Substitutions in a nanobody designed against a Desulfovibrionaceae response regulatory domain-containing protein

Target sequence: MRFLIIDDDETVHMYLTKLLSSYARCETVFSGAEAIEAFRKAVEDKDPFDTVFMDILMPEMDGHVATKGLRDLEVELGTNGPDEFKLVMITSLNDTKNVSQAFFKGYASCYIVKPFSKVRVLNELRENDIL

Starting nanobody, numbered sequentially along the chain: DVQLVESGGGVVQPGGSLRLSCVASGYTFSLYNMGWYRQAPGKEREKVAHINIGGRSTYADSAKGRFTISRDESKNTVYLQMNSLRPEDTAAYYCRARKPHSDPDYWGQGTLVTVSS

The predicted pose of the binder on its target:
């Protein structure tokens, strides 16, 4: 399994990588633009990401826009459908609008609000068959 | 407040089918991820199926290909269609509701499923 972790905060990268590295090979990026580049390269290398961890609040490109970019890229590359990546939103935003957008527009599997615990993250991932 | 009432349990032969229903009382049903869990005597409660507010569903390995979770927003109801039932499926089945990003969980009182020849 490969996980892509998208957050402009290196502390979040370090925390999630430490938590998840026993389950998956983790790659971290700081922006939506970097995420799109990394995702395309992974598909081209025939080593795609299974799950994407996406923050919403990022400079220049928010996580909803980045998610749409990745979903459009899946269609372009023919990886949509049964093999599409699973989306986990991990963000400080907790309002109904952002939650609904993640699930209905982004096709999220789950939504985790910062700050979060190890137990909360692992339980959400297991419930949604990510782990 | 949310209340969950399960129904549809009963006694069925191996290979049979049952449809469980869980009716939620509450204006905000559309805001809840829903799930079915089961507990056999002497065992821990385990996930059977989960469906999020966006309609994406997941299943325990033991349920894949045999069980289908679905939700009907107009009736505030979540269903578990159980086909090709086996004696190992004998358990109390519980409905669970939880908002995607908050606690607490809400649980029903359960409905009993017995699969025996």
């Amino acid at each position: 399994m490969r996980f892509l972790i998208i957050d402009d905060d290196e502390t979040v990268h370090m925390y999630l990588t430490k938590l998840l590295s026993s389950y998956a090979r983790c790659e971290t990026v700081f922006s939506g633009a970097e995420a799109i580049e990394a995702f395309r390269k992974a598909v081209e290398d025939k080593d795609p990401f299974d799950t994407v961890f996406m923050d919403i609040l990022m400079p220049e490109m928010d996580g909803h826009v980045a998610t749409k970019g990745l979903r459009d890229l899946e269609v372009e590359l023919g990886t949509n459908g049964p093999d599409e990546f699973k989306l986990v939103m991990i963000t400080s935003l907790n309002d109904t609008k952002n939650v609904s957008q993640a699930f209905f527009k982004g096709y999220a599997s789950c939504y985790i609000v910062k700050p979060f615990s190890k137990v909360r993250v692992l339980n959400e991932l297991r419930e949604n068959d990510i782990l | 407040d949310v209340q969950l009432v399960e129904s549809g349990g009963g006694v069925v032969q191996p290979g049979g089918s049952l449809r469980l229903s869980c009716v939620a009382s509450g204006y905000t049903f559309s805001l809840y991820n829903m799930g079915w869990y089961r507990q056999a005597p002497g065992k821990e409660r385990e996930k059977v199926a989960h469906i999020n507010i966006g309609g994406r569903s997941t299943y325990a390995d033991s349920a894949k290909g045999r069980f289908t979770i679905s939700r009907d927003e107009s009736k505030n109801t979540v269903y578990l269609q159980m086909n090709s039932l086996r004696p190992e499926d004998t358990a109390a089945y519980y409905c669970r509701a939880r908002k995607p990003h908050s606690d607490p969980d809400y649980w029903g009182q359960g409905t009993l499923v017995t699969v025996s020849s």

All structures and changes in binding described here are computational predictions, and none has been checked by measurement.

The first variant combines N52T, H101L and P104D, which our calculations indicate are together about neutral toward complex formation. In CDR2, Thr52 keeps the packing of Asn52 against target Phe103 but loses its hydrogen bonds to the backbone of target Ala108 and Ser109. In CDR3, Leu101 gives up a hydrogen bond to the backbone of target Asn94 and packs more broadly, against Asn94, Val99, Tyr111 and Val113. Position 104 makes no lasting contact either way. Added packing may offset lost hydrogen bonds, and the starting design is retained.

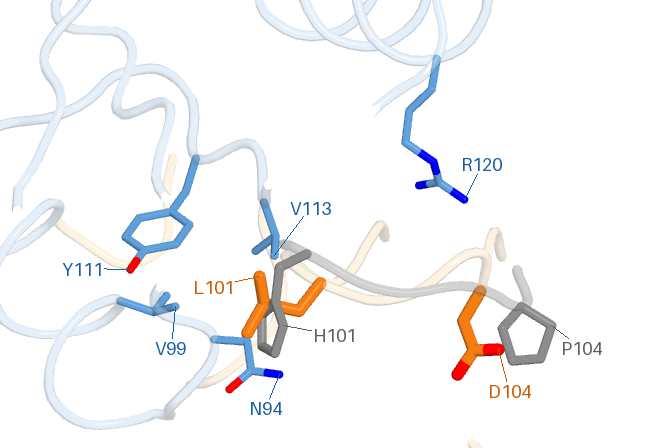
H101L and P104D with target Asn94, Val99, Tyr111, Val113 and Arg120, showing old side chains in gray, new ones in orange and target residues in blue. In every panel, a dashed line is a polar contact in that particular model; the text goes by what most predictions agree on, which may be fewer bonds.

For I53W, R98H and D103W together, the computed outcome is strongly negative for binding. Originally, Ile53 rests against target Phe103, Arg98 forms salt bridges with target Glu124 and Glu127, and Asp103 pairs with target Arg120. The variant yields no reliable model of the complex, so added bulk and lost charges cannot be told apart as causes.

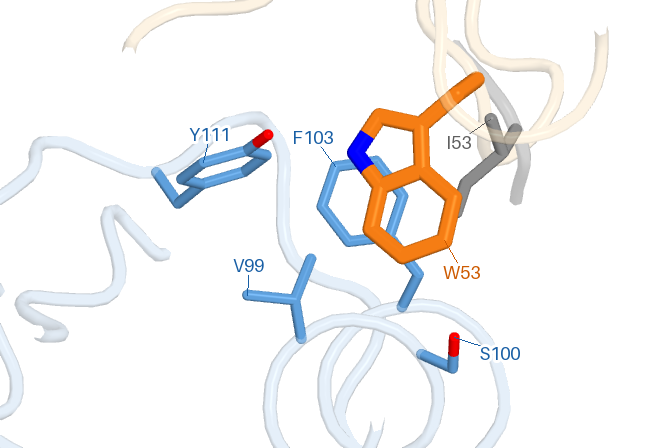
I53W with target Val99, Ser100, Phe103 and Tyr111.

Following I53F alone, predicted affinity decreases sharply relative to the starting design. No dependable binding arrangement emerges. An aromatic ring might seem a natural partner for target Phe103, but the space occupied by Ile53 probably cannot accommodate one.

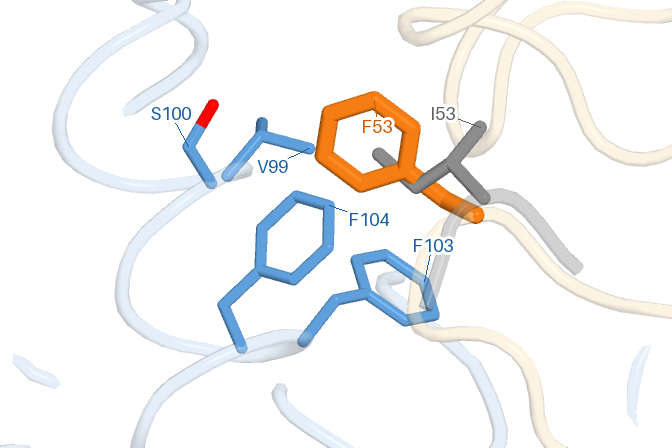
I53F with target Val99, Ser100, Phe103 and Phe104.

The modelled effect of R56F with T58K on binding is strongly negative. In the starting CDR2, Arg56 forms a salt bridge with target Glu84, while Thr58 hydrogen-bonds to the backbone of target Glu127 and lies against Asn128 and Asp129. Phenylalanine cannot replace the charge pair, and lysine is much longer than threonine. Either could matter, but the variant cannot be placed on the target with confidence.

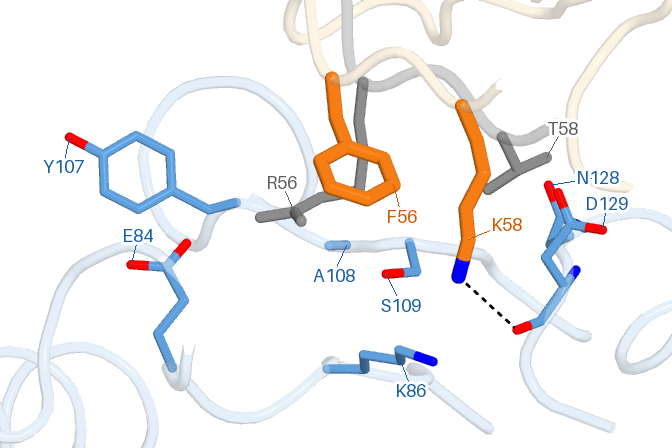
R56F and T58K with target Glu84, Lys86, Tyr107, Ala108, Ser109, Asn128 and Asp129.

Where N52Y, R56K and D103Y are made, predicted affinity falls steeply, again without a reliable complex. Lys56 preserves the positive charge, but tyrosines replace both the compact Asn52, which bonds to the target backbone, and Asp103, the partner of target Arg120. Crowding at position 52 is one possible explanation.

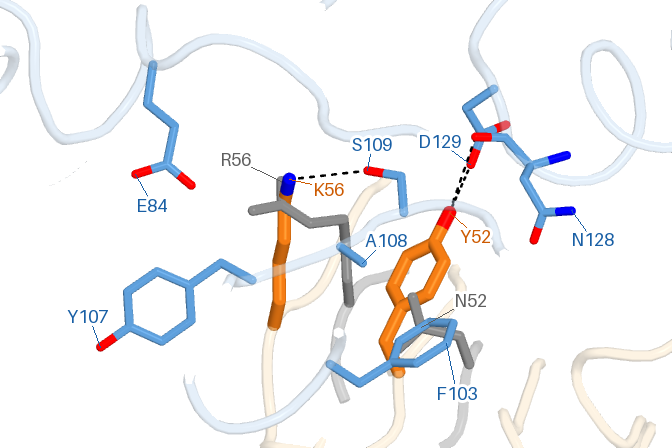
N52Y and R56K with target Glu84, Phe103, Tyr107, Ala108, Ser109, Asn128 and Asp129.

Our calculations indicate that N52G alone strongly disfavors complex formation. No confident structure results. Glycine removes the side chain that packs against target Phe103 and bonds to Ala108 and Ser109, and it may loosen the loop. Because the Thr52 variant is tolerated without those hydrogen bonds, filling this space may matter as much as bonding.

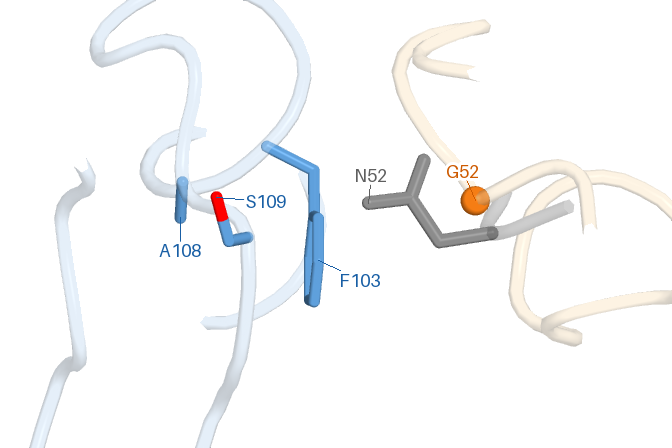
N52G with target Phe103, Ala108 and Ser109.

Computed against the starting design, I53P is positive for binding. Proline packs against target Phe103 just as isoleucine does. Elsewhere, binder Leu31 gains contact with target Ser100, and binder His101 trades its hydrogen bond to target Asn94 for packing. The compact ring may fit the limited space better while stiffening CDR2. This variant becomes the best design so far.

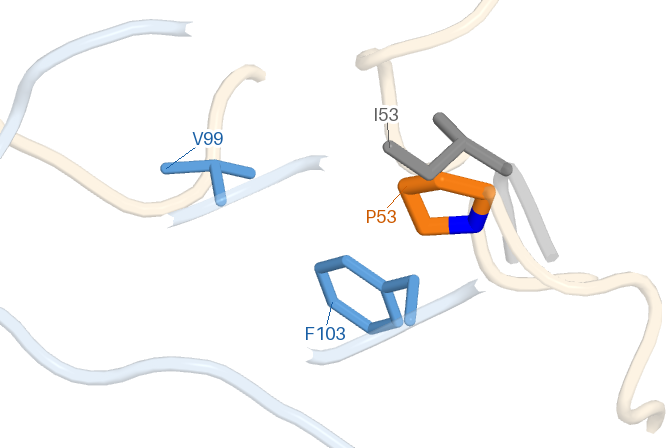
I53P with target Val99 and Phe103.

Following S30G and H101E, predicted affinity increases over that of the Pro53 design. Position 30, in CDR1, only grazes target Phe104 with either residue. His101 lies against target Asn94 and Val113, whereas Glu101 lies against Asn94 and Val99. No new salt bridge appears, and the contacts do not clearly explain the gain. Both substitutions are carried forward.

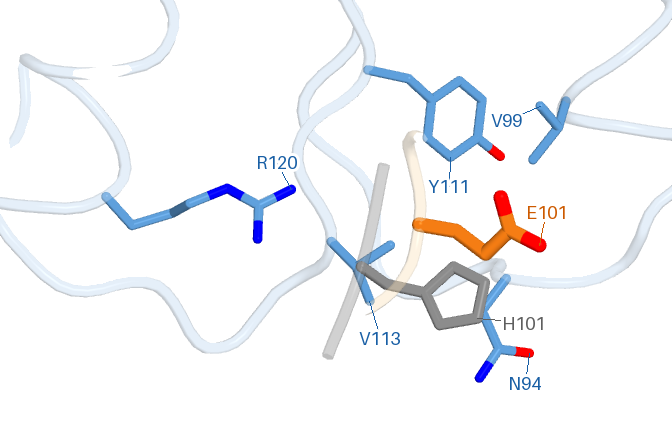
H101E with target Asn94, Val99, Tyr111, Val113 and Arg120.

The predicted effect of Y59K, R98T and S102Q on binding is strongly negative. Positions 59 and 102 stay at the margin of the interface. Arg98, although close to the like charge of target Arg120, forms a salt bridge with target Glu124, whereas the short, neutral Thr98 has no stable partner. Binder His50 also loses contact with target Glu127 and Asn128, and binder Pro100 with target Val99. The missing salt bridge is a likely contributor, although it is not tested separately.

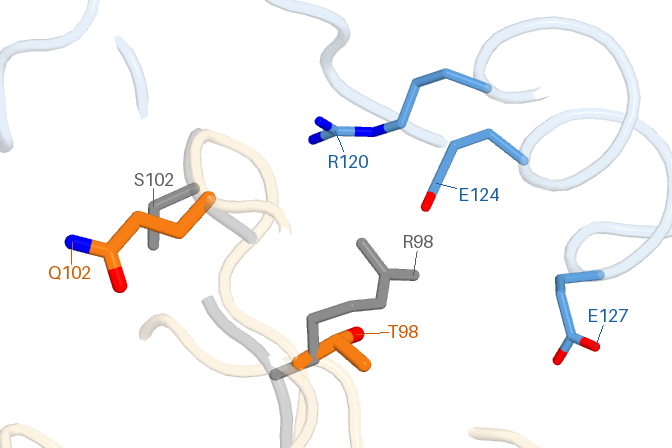
R98T and S102Q with target Arg120, Glu124 and Glu127.

Where L31I and E101L are made, predicted affinity slips below that of the best design so far. Leu31 packs against target Thr96 and Ser100, and Ile31 against Thr96 and Val99. Leu101 touches the same target residues as Glu101, Asn94 and Val99, so the more hydrophobic side chain finds no new partner. These small shifts do not reveal the cause, and the pair is dropped.

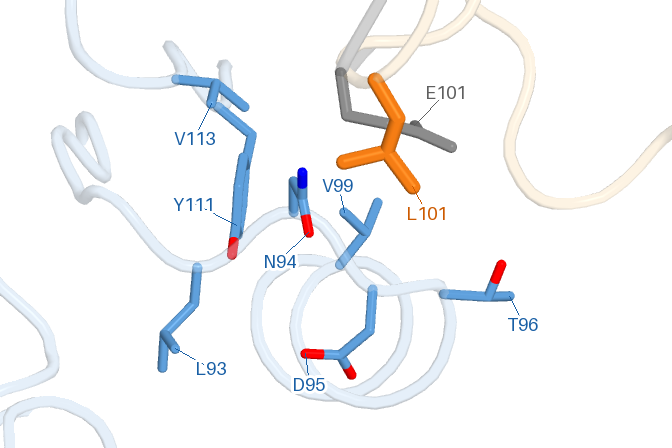
E101L with target Leu93, Asn94, Asp95, Thr96, Val99, Tyr111 and Val113.

Our calculations indicate that R96E disfavors complex formation. Arg96, at the base of CDR3, forms a salt bridge with target Glu127, and the substitution leaves two negative charges close together. Exchanging attraction for repulsion plausibly accounts for the result, and Arg96 is kept.

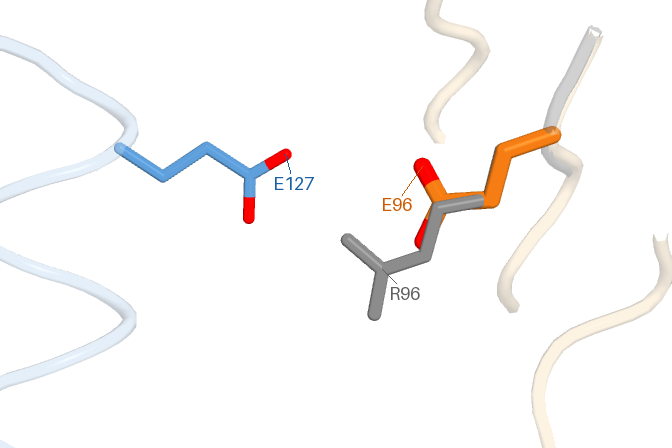
R96E with target Glu127.

Computed against the best design so far, P53L is negative for binding. Leucine keeps the contact with target Phe103 and also reaches Phe104, but binder Leu31 loses its packing against target Ser100. As with isoleucine and phenylalanine, a larger side chain fares worse than proline, suggesting that fit and loop shape outweigh additional hydrophobic surface. Pro53 stays.

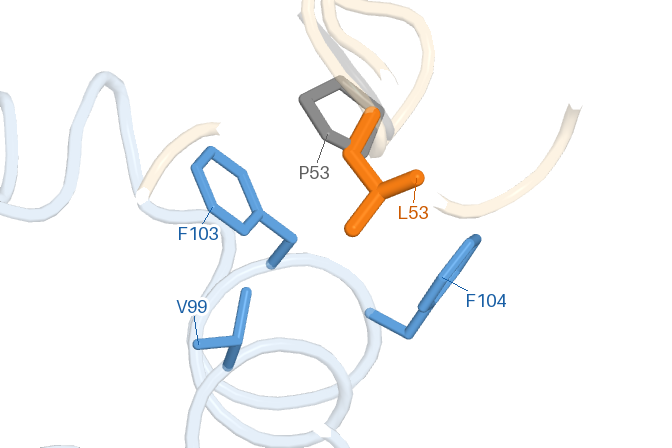
P53L with target Val99, Phe103 and Phe104.

Following N52Y, G54V and R98N, predicted affinity decreases sharply, and no trustworthy complex is obtained. The variant enlarges Asn52, adds a branched side chain where Gly54 skims target Phe103 and Phe104, and removes the charge that pairs with target Glu124. Any of these could be responsible.

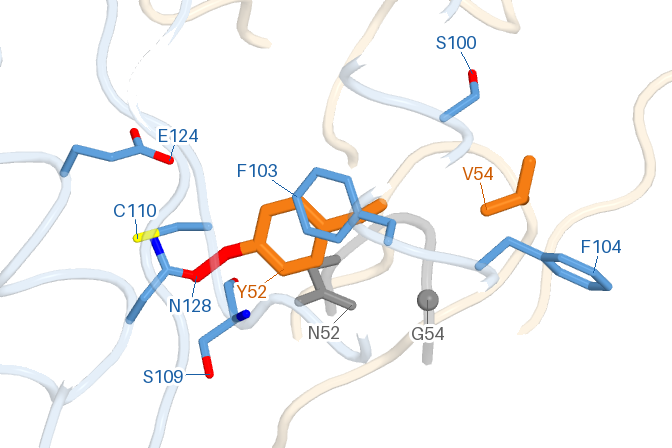
N52Y and G54V with target Ser100, Phe103, Phe104, Ser109, Cys110, Glu124 and Asn128.

The modelled effect of N52I, P53I and E101L on binding is strongly negative. Isoleucine cannot make the side-chain hydrogen bonds of Asn52, position 53 loses its favored proline, and Leu101 replaces the glutamate beside target Asn94 and Val99. With no reliable structure, their contributions remain unresolved.

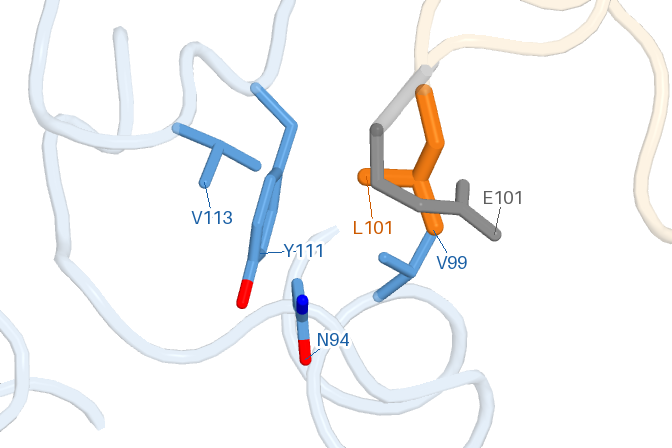
E101L with target Asn94, Val99, Tyr111 and Val113.

Where L31I, D103L and D105A are made, predicted affinity climbs above that of the best design so far. Ile31 packs against target Ser100 and Phe104, instead of the Thr96 and Ser100 touched by leucine. Leu103 replaces the salt bridge to target Arg120 with packing, possibly along the arginine's nonpolar stem. Position 105 has no persistent contact before or after, and binder Lys47 loses its salt bridge with target Asp129. Removing two acidic residues may suit a surface bearing Glu124 and Glu127, but no single substitution can be credited, particularly as L31I also appears in a poorer variant. All three are kept.

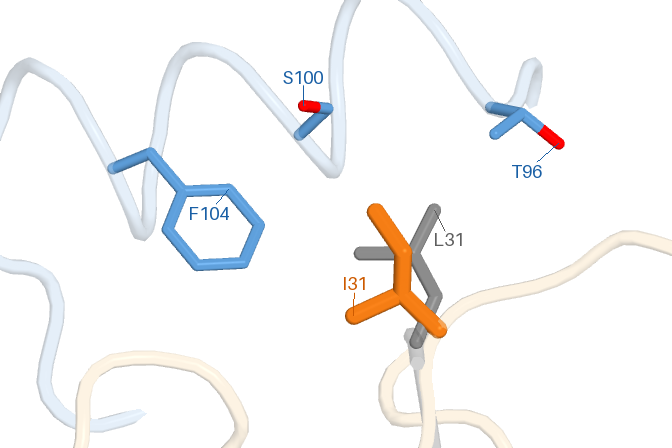
L31I with target Thr96, Ser100 and Phe104.

This variant is the best design overall. It carries S30G, L31I, I53P, H101E, D103L and D105A, has a confidently modelled interface, and is predicted to bind far better than the starting design.

Final sequence: DVQLVESGGGVVQPGGSLRLSCVASGYTFGIYNMGWYRQAPGKEREKVAHINPGGRSTYADSAKGRFTISRDESKNTVYLQMNSLRPEDTAAYYCRARKPESLPAYWGQGTLVTVSS

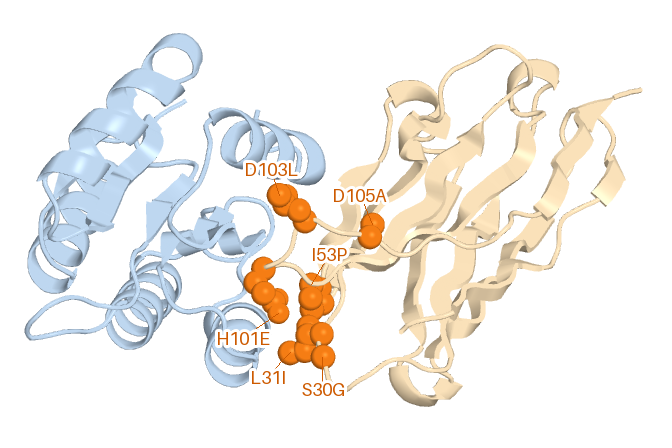
The whole final complex, with the target in pale blue, the binder in pale orange and side chains that differ from the start as orange spheres.

The predictions favor compact side chains around target Phe103 and Phe104. Proline is the best residue tried at binder position 53, asparagine at 52 both packs and bonds to the target backbone, and Ile31 lies against Phe104. They also favor positive charges facing the target's acidic residues: binder Arg96 and Arg98 at Glu127 and Glu124, and Arg56 at Glu84, although only Arg96 is tested alone. Binder Tyr37, Lys47, His50 and Thr58 add hydrogen bonds around target Glu127 and Asn128. In CDR3, Pro100 packs against target Phe103, Glu101 against Val99 and Tyr111, and Leu103 against Arg120, where a salt bridge appears dispensable.

The clearest changes to avoid, according to the predictions, are glycine at binder position 52, larger side chains at 53, especially aromatic ones, and a negative charge at 96. Bulky residues at 52 and replacement of Arg98 also accompany large predicted losses, though only in combination with other substitutions.